# Side-chain changes in a minibinder against a DUF2383 protein

The target is a DUF2383 domain-containing protein from Planctomycetota.

Target sequence: MTDGATNNKPPLTHVVTNLIRRLGRSLAVYAMQARPWVPYRREELWELLEEIASQHREWAERLGEEITAAGQMIELGPFPSSYTRFHDVSVDFLAIRILDDLRELRSLAEEAERLPGIKPELAAVLTRIRSGLSDQASNLEKALMQAKILTPRTSDSD

Starting binder sequence: GTLVLSPEVKTPVEILNAIFDAPEEIGAKLVNEFFEKLLSEGLEDLSDEEKIEKMKEIAKENFGLEIVIEN

Co-folded model of the target and the binder:
Amino acid sequence: MTDGATNNKPPLTHVVTNLIRRLGRSLAVYAMQARPWVPYRREELWELLEEIASQHREWAERLGEEITAAGQMIELGPFPSSYTRFHDVSVDFLAIRILDDLRELRSLAEEAERLPGIKPELAAVLTRIRSGLSDQASNLEKALMQAKILTPRTSDSD
Amino acid sequence: GTLVLSPEVKTPVEILNAIFDAPEEIGAKLVNEFFEKLLSEGLEDLSDEEKIEKMKEIAKENFGLEIVIEN
Repeated sequence: MTDGATNNKPPLTHVVTNLIRRLGRSLAVYAMQARPWVPYRREELWELLEEIASQHREWAERLGEEITAAGQMIELGPFPSSYTRFHDVSVDFLAIRILDDLRELRSLAEEAERLPGIKPELAAVLTRIRSGLSDQASNLEKALMQAKILTPRTSDSD
Repeated sequence: GTLVLSPEVKTPVEILNAIFDAPEEIGAKLVNEFFEKLLSEGLEDLSDEEKIEKMKEIAKENFGLEIVIEN
């Protein structure tokens, strides 16, 4: 039995701090360090990944400003150690895994934006980030289909 | 060795993810060789079934790994 004062959900600051770290240390951001070989046929794909990474860093900074006192920052920490497995993979596979990470990040943003007691200003920022992550996932999936890295589906989603 | 995959693994991408995430350390090399051949040999227009067979071929011939998808 808990003492009845304990919330069975993580505090708002814990959830948002986790999202900040997951954005600032996302797989797209890591990919900019890994610098896979990029064939000329993949230059547009790489540019999209660069844009995604840049946006993740901006969002992490923006969220940090919302939840910290002026002049303070959230420490991002290291990239997940599992990301070292991507050091020598093709950009095609790396992009597939970045798409998966975008979907996970979107889910984290959705969880954060629904937390009780959230200030309207923070909720608005989280909604913008969640929407942007949704757009990033859609755009990357489309680019992967156009490059024939993903097989187009025959579904009625047209 | 042998890598046995769930019958729920159906697309080439799902198989690549399963290979990469498996405990065998050759996963990244196998994934890279597949994509290298895809680009250099113009294989991106293969059907899903043909891509899967190519992955199995590369795994067995170059890495000594048999990939089996359960029924």

All structures and effects on binding described here are computed predictions, and none comes from an experiment.

## Helix 2 and its surroundings

The first variant makes the binder changes N32→V and E44→Y, and it ranks far worse than the starting design. Originally, binder N32 hydrogen-bonds to the backbone of target D88 and S90 and rests against target V89, while binder E44 forms a salt bridge with target R41. Valine's side chain cannot make hydrogen bonds, and tyrosine lacks the negative charge. Either loss could explain why the variant has no reliable placement. The starting design remains the template, the best design so far, on which each variant is built.

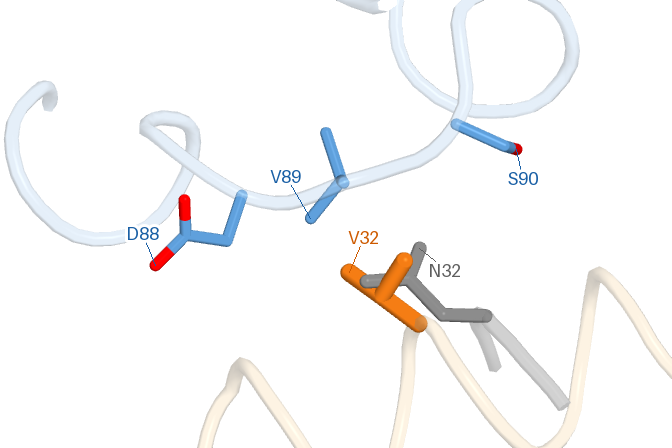
N32→V laid onto the template's pose beside target D88, V89 and S90, with the old side chain gray, the new one orange and target residues blue. Dashes in these pictures mark polar contacts in a single prediction; the text goes by what most predictions agree on, which may be fewer bonds.

With N17→E and V31→I, the binder underperforms in silico. Binder N17 only grazes the target, whereas E17 forms a salt bridge with target R97 but also sits near the negative target D100, which may cancel the benefit. Binder I31 loses the contact valine has with target F93, and the whole pose shifts. A new salt bridge has to be weighed against its surroundings, and neither change is kept.

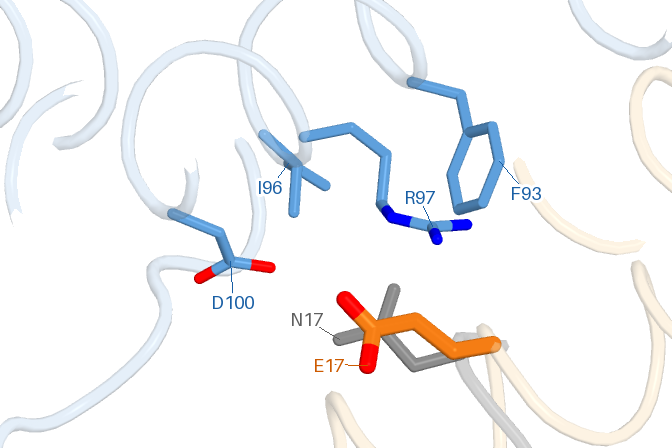
N17→E with target F93, I96, R97 and D100.

F35→L and I67→L come next, and predicted affinity rises. On helix 2, binder L35 lies against target D92 and F93, as the phenylalanine does, and binder L39 gains a contact with target I149. Binder position 67, on a strand, has no lasting target contact before or after. The smaller leucine may let helix 2 settle more closely, though an indirect effect from position 67 is also possible. This variant becomes the template.

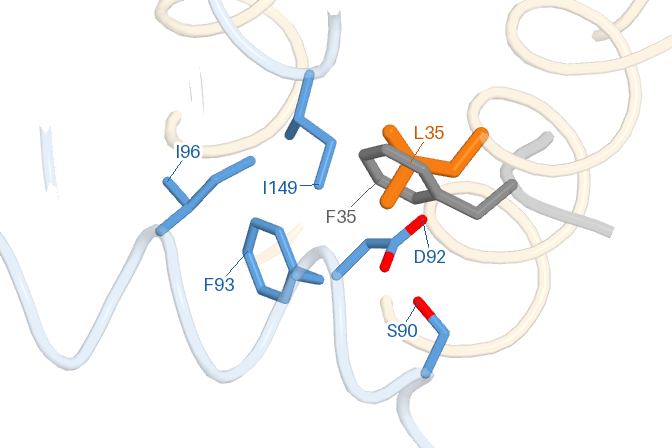
F35→L with target S90, D92, F93, I96 and I149.

## Position 20 on helix 1

Combining F20→M with E44→Q is predicted to be severely damaging. In the template, binder F20 nestles among target R85, F86, V89 and F93 and makes a backbone hydrogen bond to R85. Binder E44 now leans on target K148. Methionine is hydrophobic but lacks the flat ring that suits aromatic neighbours, and glutamine removes a charge. The variant's placement is too uncertain for new contacts to be read, and the template stays.

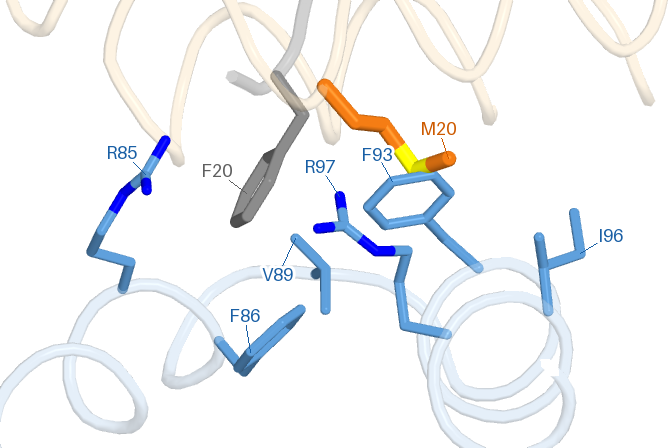
F20→M laid onto the template's pose, with target R85, F86, V89 and F93 among the residues shown.

When F20→M is paired with K51→H, the variant ranks far worse and is dropped. Binder K51, on helix 3, only brushes target T151, so it has little direct contact to lose, yet again no dependable pose emerges. The shared methionine is the likeliest cause in both variants, although it is never tested alone.

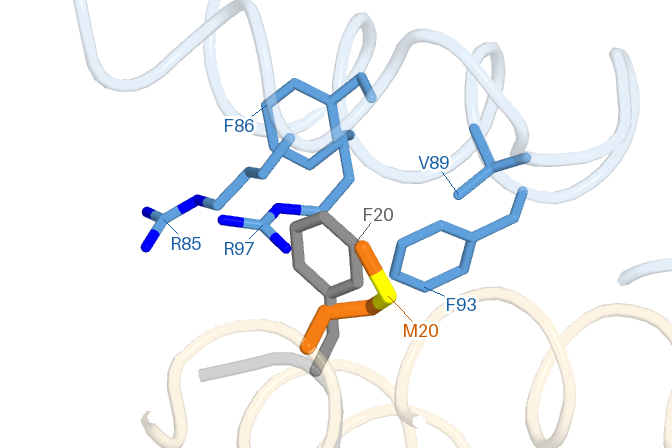
F20→M with target R85, F86, V89, F93 and R97.

The variant carrying F20→D and A28→Q underperforms badly in silico. Aspartate would put a short, charged group into a largely hydrophobic patch, where shedding water is costly. Binder A28 lies at the edge of contact with target V89, and glutamine might crowd that spot. Both explanations are inferences, since the binder cannot be placed with confidence. The template keeps F20 and A28.

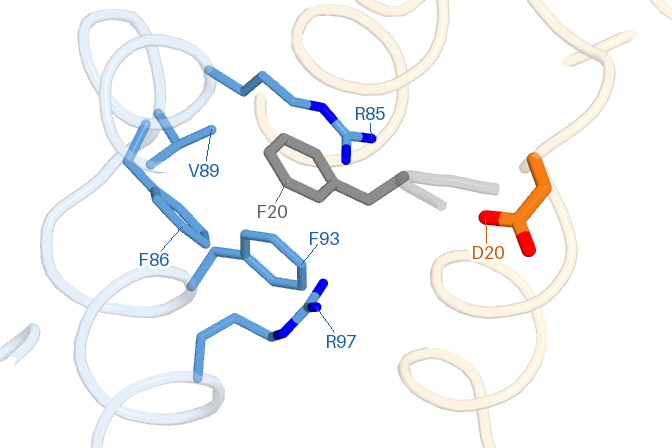
F20→D laid onto the template's pose beside target R85, F86, V89, F93 and R97.

## Around target K148 and R97

After E14→Y and D45→E, predicted affinity falls sharply. Binder E14 has no persistent target contact, while binder D45 forms a salt bridge from a loop to target K148. Glutamate keeps that charge but carries it one carbon farther out, and tyrosine adds a bulky ring to helix 1. The old contacts do not explain so large a fall, and there is no trustworthy new pose to inspect. Both changes are discarded.

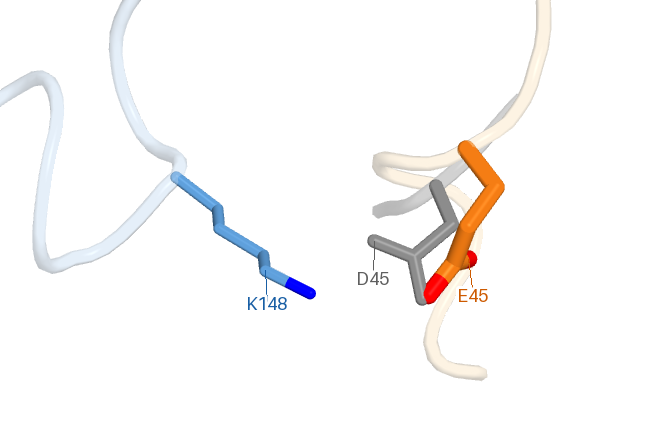
D45→E laid onto the template's pose beside target K148.

D21→N together with K56→R makes the modelled interface deteriorate greatly. Binder D21 forms a salt bridge with target R97, whereas binder K56 makes no regular contact. Asparagine has nearly the shape of aspartate without its charge, so losing the bridge plausibly explains why the binder finds no convincing position. An effect of R56 cannot be excluded, and the template is unchanged.

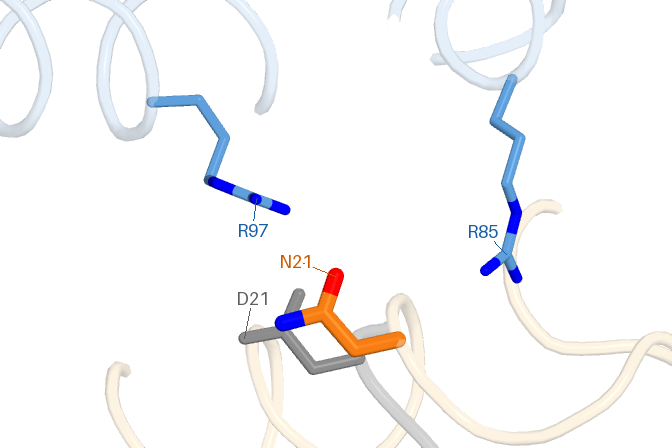
D21→N with target R85 and R97.

A variant with V31→A and L39→F, both on helix 2, ranks much worse. Binder V31 touches target F93, and the shorter alanine loses that contact. Binder F39 keeps leucine's contact with target I149 and also reaches target K148. The added contact may fail to repay the gap beside F93, or the larger ring may itself fit awkwardly. Neither change goes forward.

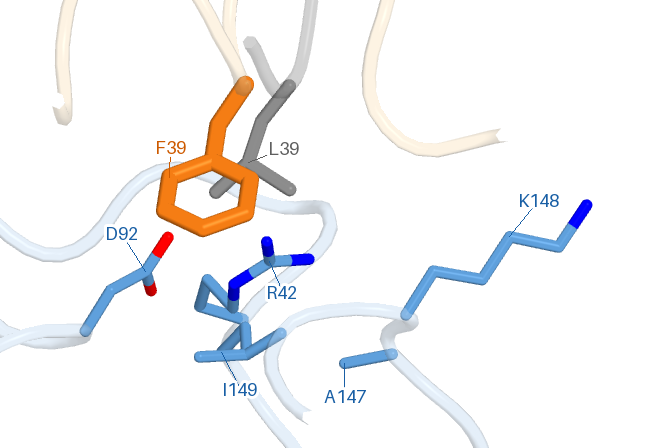
L39→F with target R42, D92, A147, K148 and I149.

## The target loop from D88 to S90

T11→D with N32→H is predicted to be highly damaging. Binder T11 sits in a loop without a stable target contact, which directs suspicion to position 32. Histidine can form hydrogen bonds, but its ring probably cannot meet the backbone of target D88 and S90 as asparagine's compact amide does. The pose is unresolved, and the template stands.

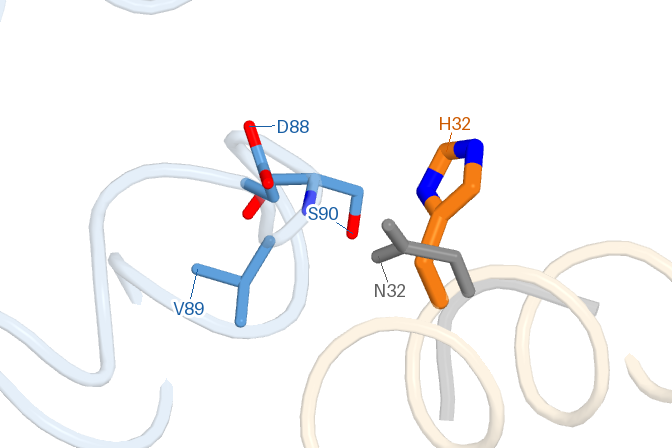
N32→H with target D88, V89 and S90.

With N32→S and D48→S, predicted affinity falls steeply. Serine is polar but may be too short to span the target loop as binder N32 does. The second change replaces binder D48, which hydrogen-bonds to target T151 from helix 3. No reliable pose results, and the effects of the two changes cannot be separated. Both are set aside.

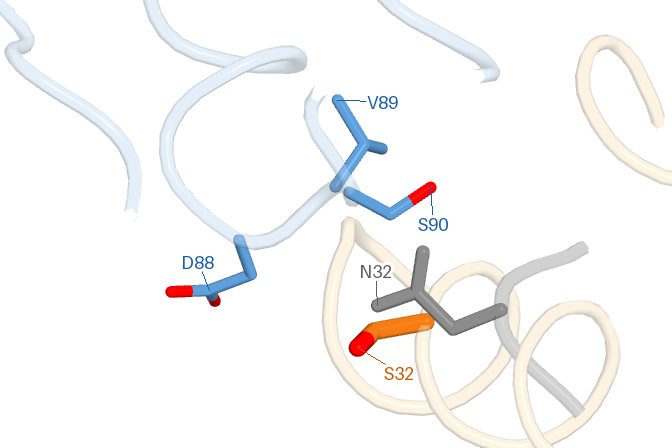
N32→S laid onto the template's pose beside target D88, V89 and S90.

## The helical face and its connecting loops

The neighbouring changes V13→F and E14→Y give a variant that ranks far worse. Binder V13 fits against target I96 and L150, where phenylalanine may be too bulky, and the variant has no credible placement. However, E14→Y also appears in the earlier variant with D45→E, so the tyrosine could contribute even though binder E14 makes no sustained contact. The template is retained.

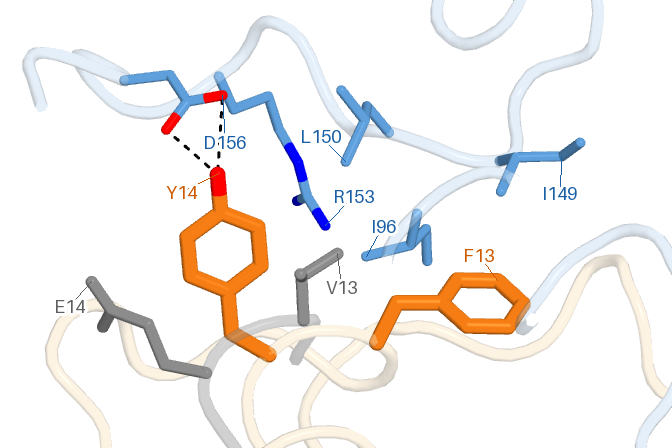
V13→F and E14→Y with target I96, I149, L150, R153 and D156.

Under L35→H and D48→G, the modelled interface deteriorates severely. Histidine puts a polar ring where binder L35 meets target D92 and F93. Glycine removes the side chain at the position that hydrogen-bonds to target T151, and its flexibility may loosen helix 3. Either could account for the uncertain pose, and neither is adopted.

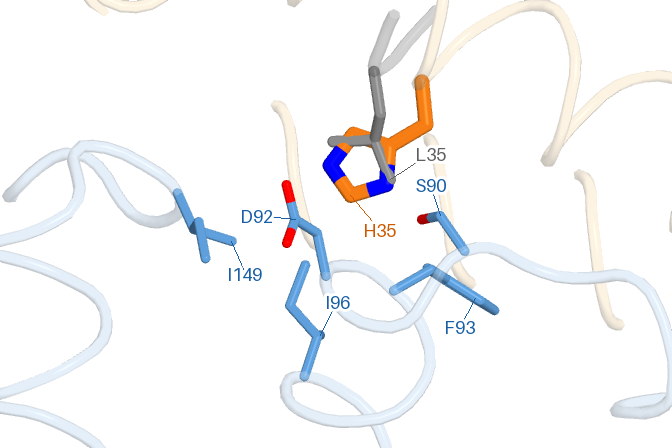
L35→H with target S90, D92, F93, I96 and I149.

The pairing of N17→L and F20→A underperforms by a wide margin in silico. Binder N17 only skims target F93, I96, R97 and D100, but alanine at position 20 strips away the ring lying among target R85, F86, V89 and F93. As with methionine and aspartate there, no firm pose is found, which strengthens the inference that the ring is an anchor. The template carries on.

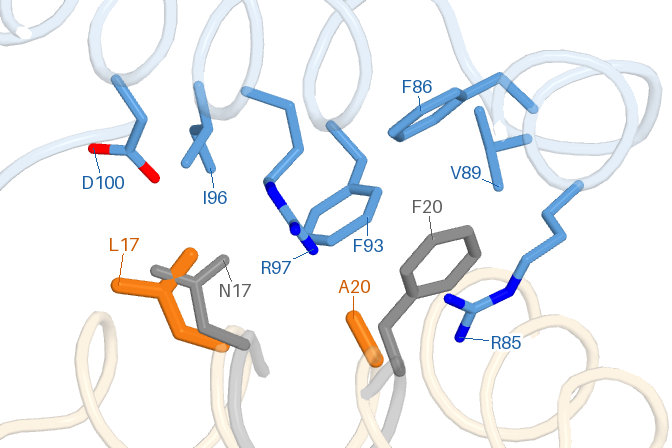
F20→A and N17→L laid onto the template's pose beside target R85, F86, V89, F93, I96, R97 and D100.

N32→Q accompanied by L35→T ranks much worse. Binder Q32 keeps an amide but is one carbon longer, and it only grazes target D88, V89 and S90, without the backbone hydrogen bonds. Binder T35 gives up leucine's contacts with target D92 and F93 and scarcely reaches target S90. The pose moves, and binder L39 leaves target I149. Having the same chemical group seems insufficient without the same reach, although threonine may be what displaces the helix. The variant is dropped.

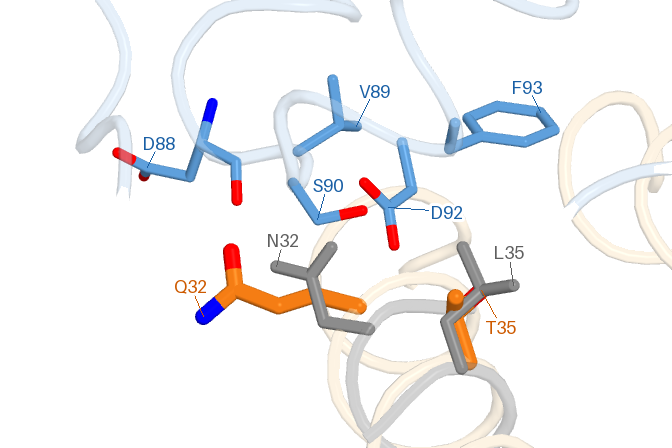
N32→Q and L35→T with target D88, V89, S90, D92 and F93.

With the loop changes P23→E and L43→A, the variant outperforms the template in silico. Binder P23 has no lasting target contact, whereas E23 makes a backbone hydrogen bond to target R85. Binder position 43 has no steady contact in either form. Elsewhere, binder P12 now meets target L150 and binder V13 reaches target T151 and P152, while binder L39 leaves target I149 and binder D45 loses its salt bridge with target K148. Removing the rigid proline may let the loop adjust, but A43 could share the credit. Both changes are kept.

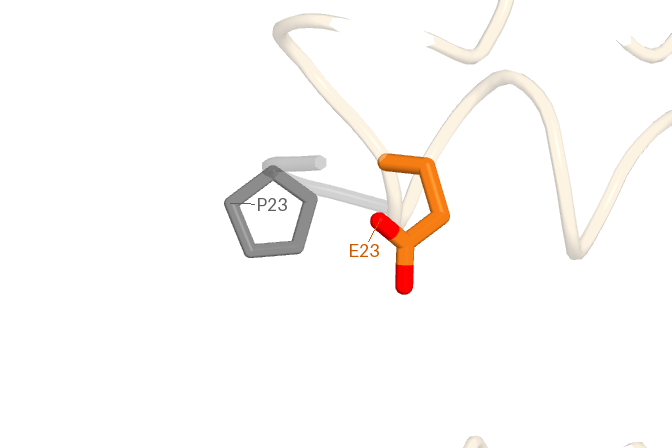
P23→E with the old binder laid onto the new pose and no target residue close enough to be drawn.

## The interface as a whole

That last variant is the best design overall. It carries P23→E, F35→L, L43→A and I67→L, ranks far better than the start, and has a confidently predicted interface.

Final binder sequence: GTLVLSPEVKTPVEILNAIFDAEEEIGAKLVNEFLEKLLSEGAEDLSDEEKIEKMKEIAKENFGLELVIEN

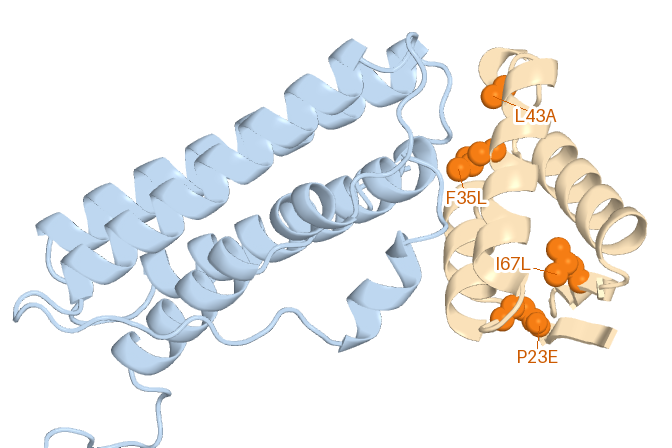
The whole final complex, with the target pale blue, the binder pale orange and side chains that differ from the start as orange spheres.

The predictions favor a binder that surrounds target F93 with hydrophobic side chains, here L16, F20, V31 and L35. Binder position 20 appears to need an aromatic ring, which also covers target R85, F86 and V89, while leucine suits position 35. Nearby, binder P12, L35, L38 and K51 gather around target L150, and the compact binder V13 meets target T151 and P152.

Around this core, the predictions favor precisely placed polar groups. Asparagine at binder position 32 hydrogen-bonds to the backbone of target D88 and S90, and an acidic side chain at 21 pairs with target R97. Neutral binder N17 hydrogen-bonds to target D100. From the loops, binder E23 makes its backbone hydrogen bond to target R85, and binder E44 forms a salt bridge with target K148.

Because every change comes paired with another, the lessons for single positions remain inferences. Within that limit, the predictions favor leaving binder F20 and N32 intact and keeping the charge at 21, while avoiding an acid beside target D100, small or polar replacements next to target F93, and bulky rings at binder positions 13 and 14.